# Reshaping a minibinder against the accessory protein TnpB

The target was TnpB, the accessory protein of IS66 family insertion sequence elements, and the binder was a 70-residue miniprotein. Every structure and outcome here is a computed prediction, unverified by measurement.

Target sequence: MIRVDSIWLATEPMDMRAGTETALARVVAVFGAANPHCAYLFANRRANRMKVLVHDGVGIWLAARRLNQGRFFWPGVRHGSEVELDAEQLQALVLGLPWQRVGAGGIISVL

Starting design: MAKVELDGNYLALYLSDGSFILYRFYSDEYREKIEELYEKLKEKLKEGNEEEAFQAFFSFNISLIEGENQ

Predicted starting complex, target first:
């Protein structure tokens, strides 16, 4: 069954030259396990590149995103080693937008 | 150069700026929708709309993981 129960952001930088297999090893190092139905987010030190690794239960997807200007809104390590997001926060973060006030009960809507 | 590929159970989108989405799926449950997405991505790349292609693919993947929890 396709679903994602938890979305985890790593606050420590990751080397963005890593492939999918190396990204899985990094997930285990940071989060202790690579769990099905979980998503994991990483960024480089400058936070101008990021990766999302998702194990949705019946497949794996890896998205890599880069900003030409600016930085992703990445929490620093003083907020802990990981931060949990919901899907709406993930979408906002990937767009390069402020995401922390976006929540499961709040929807950014144009209507 | 941007491109999109659908080969068996592997859908991949590569953009000019080095951004990409790779999806390997093991179920045919969503194959028709994935094939529709593939055609949409091809159209957006022909139009030069690489950001729209990325967002369409990313939003598709998010909708899959959210749609099962209605």
């Amino acid at each position: 069954m396709i679903r994602v129960d938890s979305i985890w952001l790593a606050t420590e930088p990751m080397d963005m030259r890593a492939g999918t297999e190396t990204a899985l090893a990094r997930v285990v190092a940071v989060f202790g396990a690579a769990n099905p139905h979980c998503a994991y987010l990483f960024a480089n030190r400058r936070a101008n590149r990021m990766k999302v690794l998702v194990h949705d239960g019946v497949g794996i997807w890896l998205a890599a995103r880069r900003l030409n200007q600016g930085r992703f809104f990445w929490p620093g390590v003083r907020h802990g080693s990981e931060v949990e997001l919901d899907a709406e926060q993930l979408q906002a973060l990937v767009l390069g937008l402020p995401w922390q006030r976006v929540g499961a009960g709040g929807i950014i809507s144009v209507l | 150069m941007a491109k999109v590929e659908l080969d068996g159970n592997y859908l991949a989108l590569y953009l000019s700026d080095g951004s990409f989405i790779l999806y390997r799926f093991y179920s045919d449950e969503y194959r028709e929708k994935i094939e529709e997405l593939y055609e949409k991505l091809k159209e957006k790349l022909k139009e030069g709309n690489e950001e729209e292609a990325f967002q369409a693919f990313f939003s598709f993947n998010i909708s899959l993981i959210e749609g099962e929890n209605q």

The binder's third strand paired with a target strand, with F20, L22 and R24 making backbone hydrogen bonds to target A64, L62 and I60. Its second helix lay across target W61 and the helical surface from A87 to L95. Each trial edited the best design so far, called the template, and all edits refer to binder positions.

## Trial 1: I21P, E68M

I21, in the pairing strand, rested on target A63, while loop residue E68 had no steady contact. With these edits, the binder was predicted to bind far worse.

The complex had no reliable pose. Proline lacks an amide hydrogen and restricts the backbone, so it probably distorted the strand.

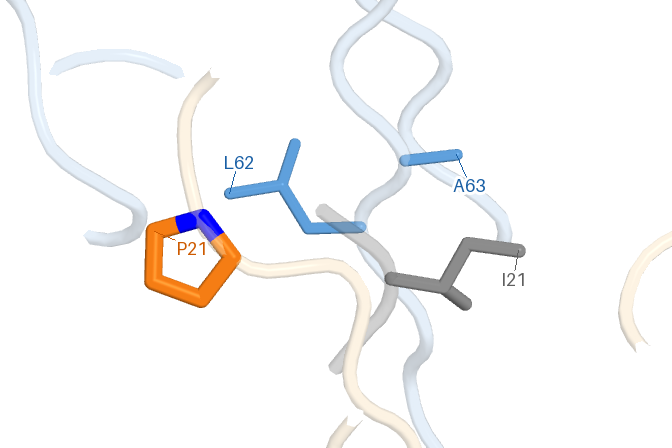
I21P overlaid on the template's pose near target L62 and A63, with the old side chain gray, the new one orange and target residues blue. Throughout, dashed lines are the polar contacts of just the one model drawn; some don't hold up in repeat predictions, and the text doesn't count them.

## Trial 2: Y23R, R31K, N61L

Y23 hydrogen-bonded to target D56 and lay against G59, I60 and W61. Binder N61 also touched target W61, while R31 had no lasting contact. Carrying these edits, the binder formed a weaker predicted interaction than the template.

R23 made a salt bridge with target D56 but stopped covering G59 and I60, and binder Y26 lost its backbone bond to target V58. Both R23 and L61 still met target W61. Charge pairing perhaps could not replace the ring's fit.

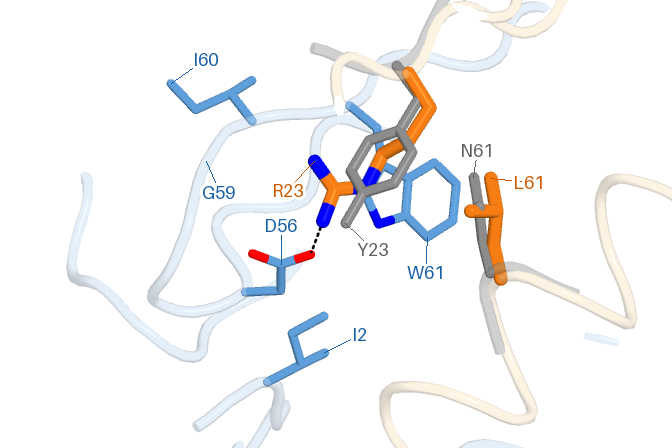
Y23R and N61L beside target D56, G59, I60 and W61.

## Trial 3: Y23Q, R24A, E66R

Besides Y23, this trial changed R24, backbone-bonded to target I60, and E66, which touched target A87. I'd call the combination a heavy loser for predicted binding.

No dependable pose emerged. Alanine can still make backbone bonds, so losing the tyrosine ring seemed a likelier cause.

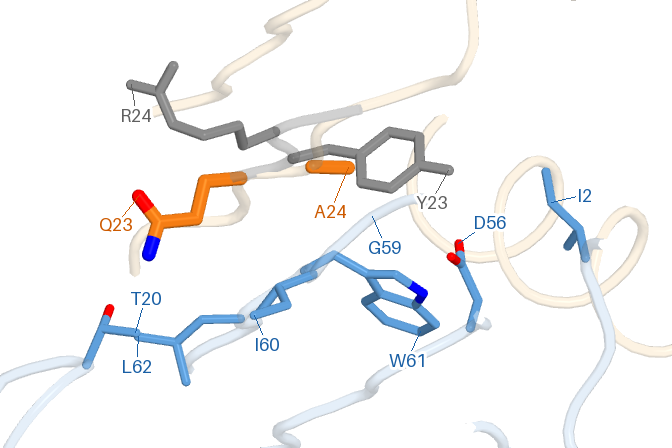
Y23Q and R24A overlaid on the template's pose near target D56, I60 and W61.

## Trial 4: F25L, N61I, I62V

F25 only grazed target V58 and G59, N61 met target W61, and I62 leaned on target L90 and Q91. After these edits, the binder was predicted to bind more loosely.

L25 and I61 made the same contacts as their predecessors, but V62 hardly reached target Q91, and binder F58 lost it. Valine may have been too short for this helical surface.

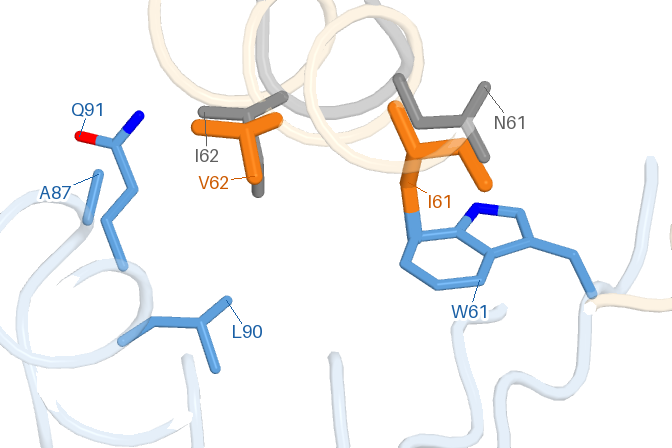
I62V and N61I beside target W61, L90 and Q91.

## Trial 5: Y26W, N61L, E66R

Loop residue Y26 sat against target V58 and G59, with a backbone bond to V58. N61 touched target W61, and E66 target A87. Predicted binding after these edits was better than the template's.

W26 kept those contacts and added target H55, G57 and I60. L61 and R66 retained their partners, although binder F58 lost target L90. The broader ring plausibly buried more of the target's turn, but no trial isolated it. All three edits entered the template.

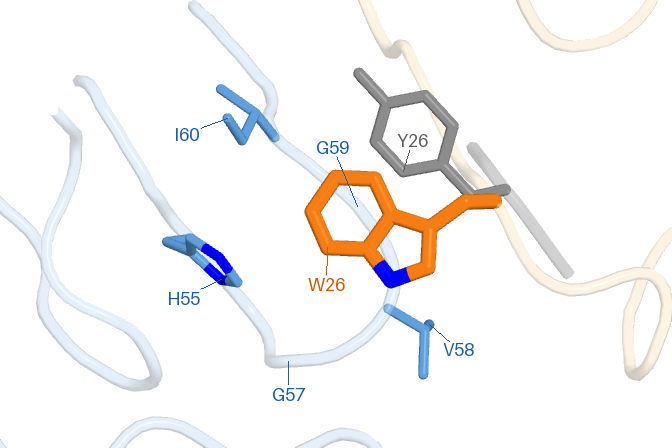
Y26W beside target H55, G57, V58, G59 and I60.

## Trial 6: S19W, F54E, Q70I

S19 hydrogen-bonded to the backbone of target R66, F54 lay on target R65, and terminal Q70 had no steady partner. With these edits, the binder was expected to bind far worse.

W19 touched target R49, A64 and R66 without making the hydrogen bond. E54 scarcely met target R65, and I70 brushed target I2. Despite gains elsewhere, binder E51 lost its salt bridge to target R65, and F58 lost target W61 and Q91. Disturbing the arrangement around the target's R65 was probably costly.

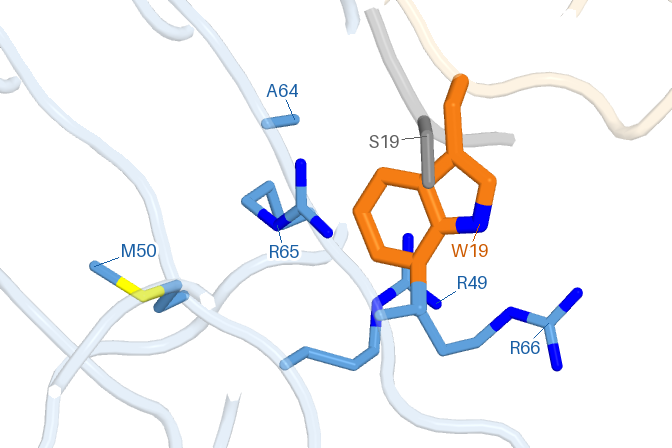
S19W beside target R49, A64, R65 and R66.

## Trial 7: F54W, I62Q, Q70K

F54 rested on target R65 and I62 on target L90 and Q91, while Q70 was free. Carrying these edits, the binder formed a weaker modelled interaction than the template.

W54 reached target A64, R65 and V94, hydrogen-bonding to the A64 backbone. Q62 bonded to the backbone of target A87 and kept Q91 but lost L90, and binder F58 lost target Q91. The new hydrogen bonds apparently did not repay the lost packing.

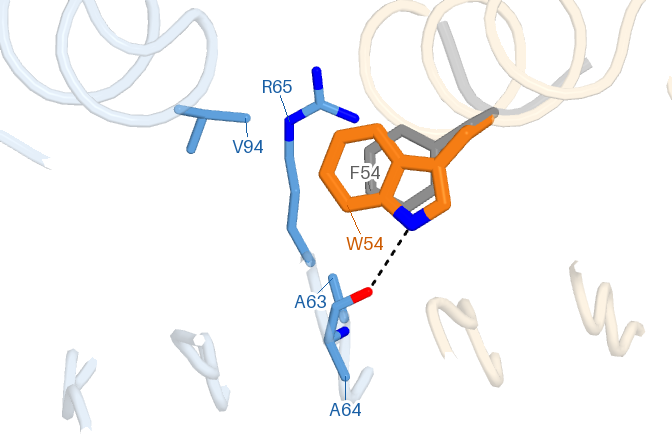
F54W beside target A64, R65 and V94.

## Trial 8: L11F, S19D, F58L

L11, in the second strand, had no steady contact. S19 bonded to the backbone of target R66, and F58 covered target W61, A63, Q91 and V94. I'd call this set a winner for predicted binding.

F11 reached target W61, while L58 kept only target Q91 and V94. D19 preserved the hydrogen bond, touched target A64 and formed a salt bridge with R65. Binder I21 gained target W61 and Y30 gained target M1, though a few contacts lapsed. The smaller leucine may have allowed repacking around the target's tryptophan, with aspartate suiting the basic patch. All three edits were carried forward.

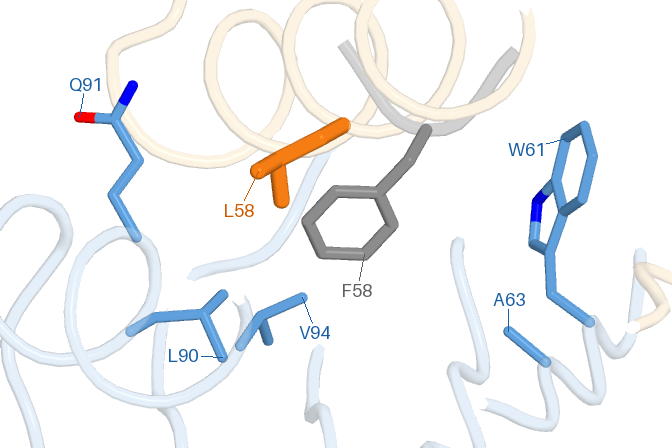
F58L beside target W61, A63, Q91 and V94.

## Trial 9: I21W, S27Y, F54E

I21 touched target W61, loop residue S27 target V58, and F54 target R65 and V94. After these edits, the binder was expected to bind more loosely.

The pose shifted. W21 moved to target A64 and R66, Y27 spread over target I2, D56, V58, G59 and W61, and E54 formed a salt bridge with target R65. Meanwhile, F11 left target W61, and D19 stopped packing against target A64 and R65. The added bulk probably displaced a better arrangement.

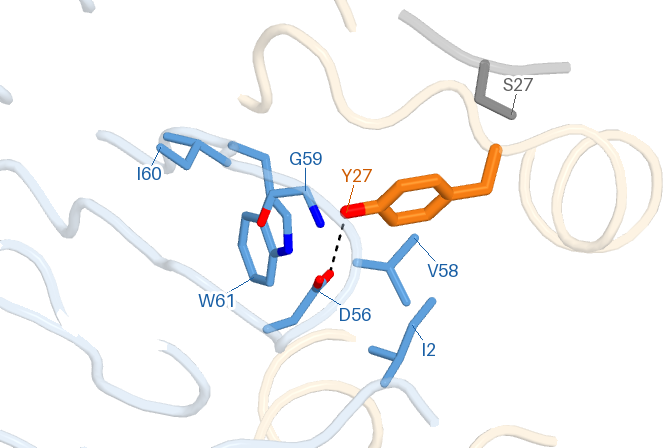
S27Y near target I2, D56, V58, G59 and W61, with the old binder overlaid on the new pose.

## Trial 10: I21V, I65V

I21 met target W61, and I65, late in the second helix, rested on target V4, I7 and A87. Predicted binding after these edits was better than the template's.

Both valines kept those partners, and binder I62 regained target L90. Removing a methyl group at each site may have let the helix settle closer. Both edits joined the template.

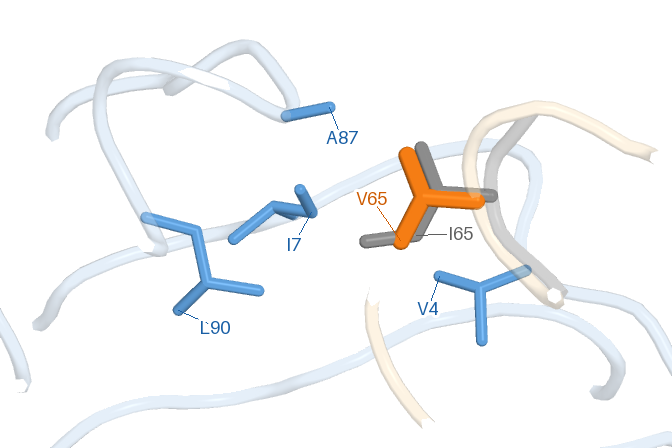
I65V beside target V4, I7, A87 and L90.

## Trial 11: D19E, L22Y, L58N

D19 lay against target A64 and R65 and bonded to the R66 backbone. L22 paired with target L62, and L58 touched target V94 and L95. With these edits, the binder was predicted to bind far worse.

Its placement became uncertain. Polar asparagine seemed ill-suited to that hydrophobic patch, though either larger strand residue could have contributed.

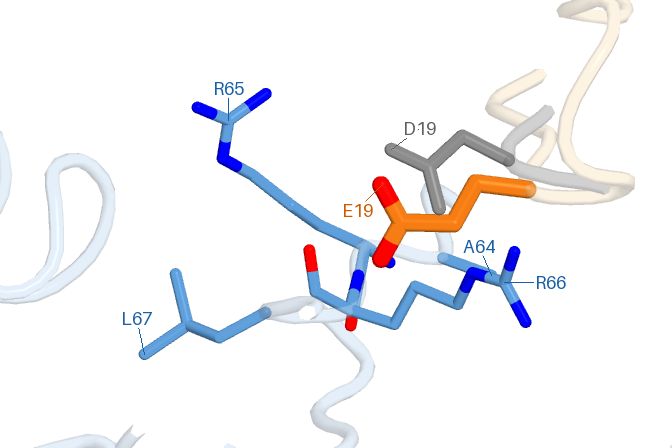
D19E overlaid on the template's pose near target A64, R65 and R66.

## Trial 12: F20K, Y30L, L64W

F20 covered target L62 and A64. Y30 touched target M1, I2 and V58, hydrogen-bonding to the M1 backbone. L64 lay along target I2, R3 and V4, backbone-bonded to V4. Carrying these edits, the binder formed a much weaker predicted interaction than the template.

No trustworthy pose remained. The edits put charge on a nonpolar patch and changed two residues holding the target's N-terminus, and any of them might have been responsible.

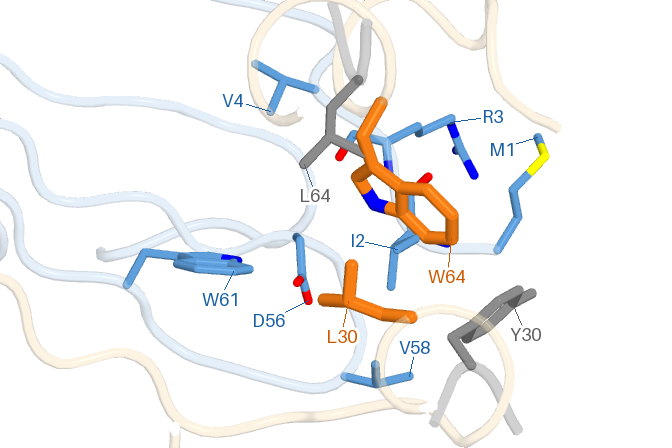
L64W and Y30L overlaid on the template's pose near target M1, I2, R3 and V4.

## Trial 13: F25K, I34Y, L64M

F25 skimmed target V58 and G59, I34 in the first helix touched target W61, and L64 held the target's N-terminal segment. I'd call these edits a major loser for predicted binding.

The model could not place the binder with confidence. Tyrosine may have crowded target W61, or losing F25 may have unsettled the binder's own fold.

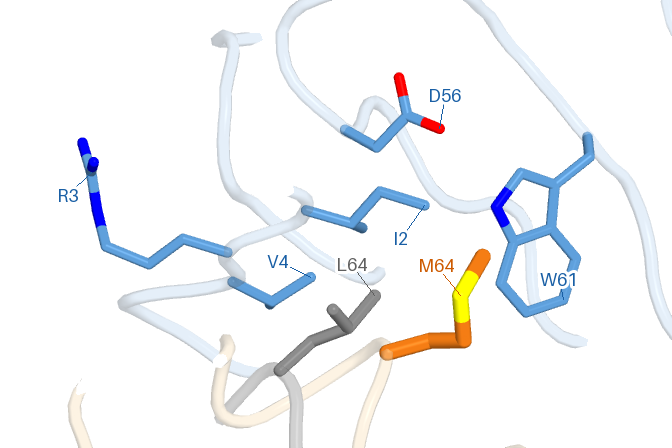
L64M beside target I2, R3 and V4.

## Trial 14: F25E, L61M

F25 had only its glancing contacts, while L61 by now rested on target V54 and L90. After these edits, the binder was predicted to bind far more loosely.

There was no convincing pose, which the contacts alone did not explain. Both charged replacements of F25 had accompanied a lost pose, whereas leucine had not, suggesting a role in the binder's hydrophobic core.

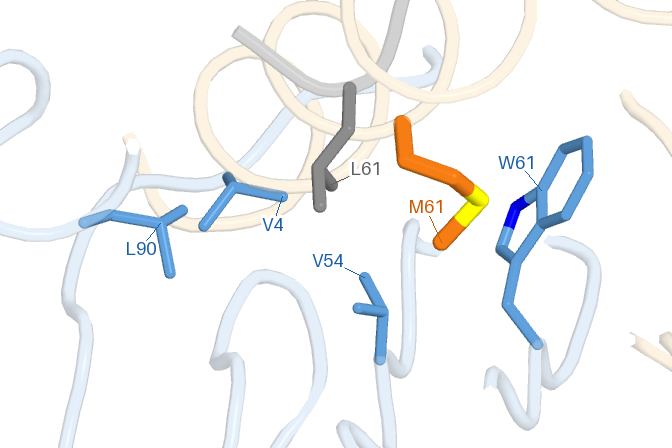
L61M overlaid on the template's pose near target V54, W61 and L90.

## Trial 15: Y23F, R24K

Y23 still hydrogen-bonded to target D56 and covered G59, I60 and W61, while R24 paired with target I60. Predicted binding after these edits was far worse than the template's.

Although both changes were conservative, no reliable pose survived. Phenylalanine lacks the hydroxyl that reached target D56, pointing to that bond, though R24K could not be excluded.

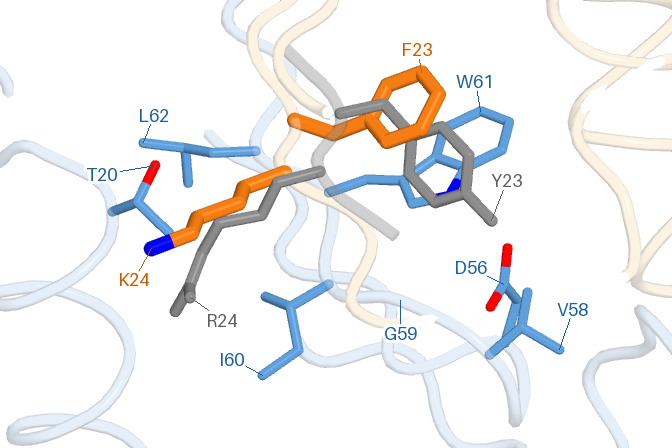
Y23F and R24K overlaid on the template's pose near target D56, I60 and W61.

## Trial 16: K33D, L37R, L64E

In the first helix, K33 brushed target I2 and L37 touched target W61. L64 ran along target I2, R3 and V4. With these edits, the binder was expected to bind far worse.

D33 and R37 made no steady contacts, and E64 kept only target I2. Binder F11 and I34 also lost target W61, and Y30 lost its bond to target M1. The new charges probably disrupted the nonpolar enclosure around the tryptophan.

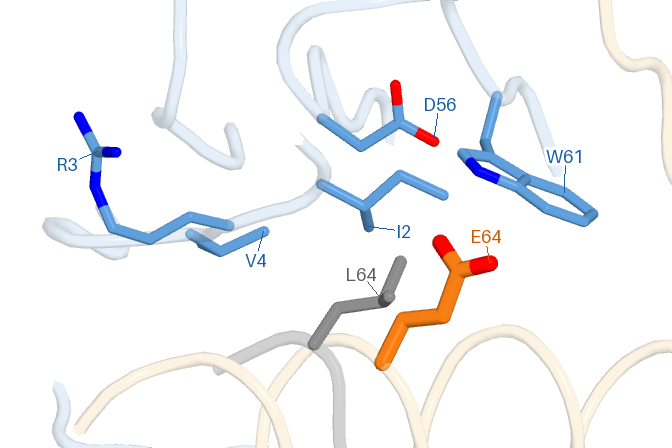
L64E beside target I2, R3, V4 and W61.

## Trial 17: Y23M, F60E, L64A

Y23 linked target D56 and W61, F60 also lay on target W61, and L64 held target I2 to V4. Carrying these edits, the binder formed a far weaker computed interaction than the template.

No credible pose was found. Removing two rings beside the target's tryptophan and shortening L64 likely stripped away too much packing.

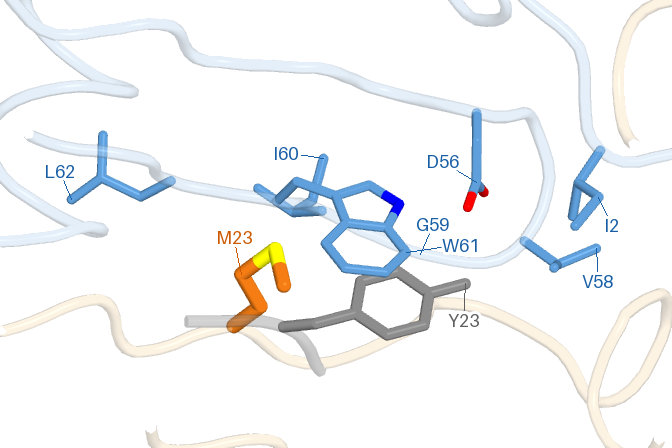
Y23M overlaid on the template's pose near target D56, G59, I60 and W61.

## The final design and what the target wants

The best design came from trial 10 and carried L11F, S19D, I21V, Y26W, F58L, N61L, I65V and E66R. Its interface was modelled with confidence, and its predicted binding was far better than the starting design's.

Final design: MAKVELDGNYFALYLSDGDFVLYRFWSDEYREKIEELYEKLKEKLKEGNEEEAFQAFLSFLISLVRGENQ

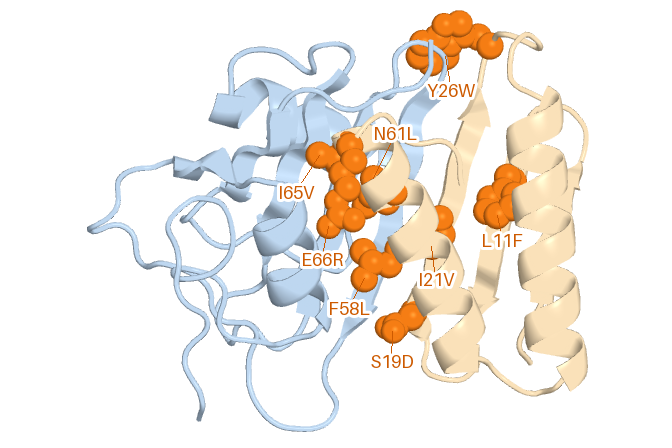
The whole final complex, with the target pale blue, the binder pale orange and side chains that differ from the start as orange spheres.

The predictions favored an intact pairing strand through binder F20, L22 and R24, with a broad ring at 26 over the target's turn. Target W61 was best surrounded by nonpolar side chains, here binder F11, V21, I34, L37, F57 and F60, together with Y23, whose hydroxyl reached target D56.

Along the second helix, they favored F54 and aliphatic residues at 58, 61, 62 and 65 against the target's hydrophobic surface, with L64 holding its N-terminus. Charges suited the rim, with binder D19 and E51 near target R65, and binder R66 paired with target E88.

Every trial that replaced Y23, F25, F54 or L64 fared worse, though always alongside other edits. The predictions also argued against proline or tryptophan at 21, charge around target W61, and trading hydrophobic packing for polar contacts.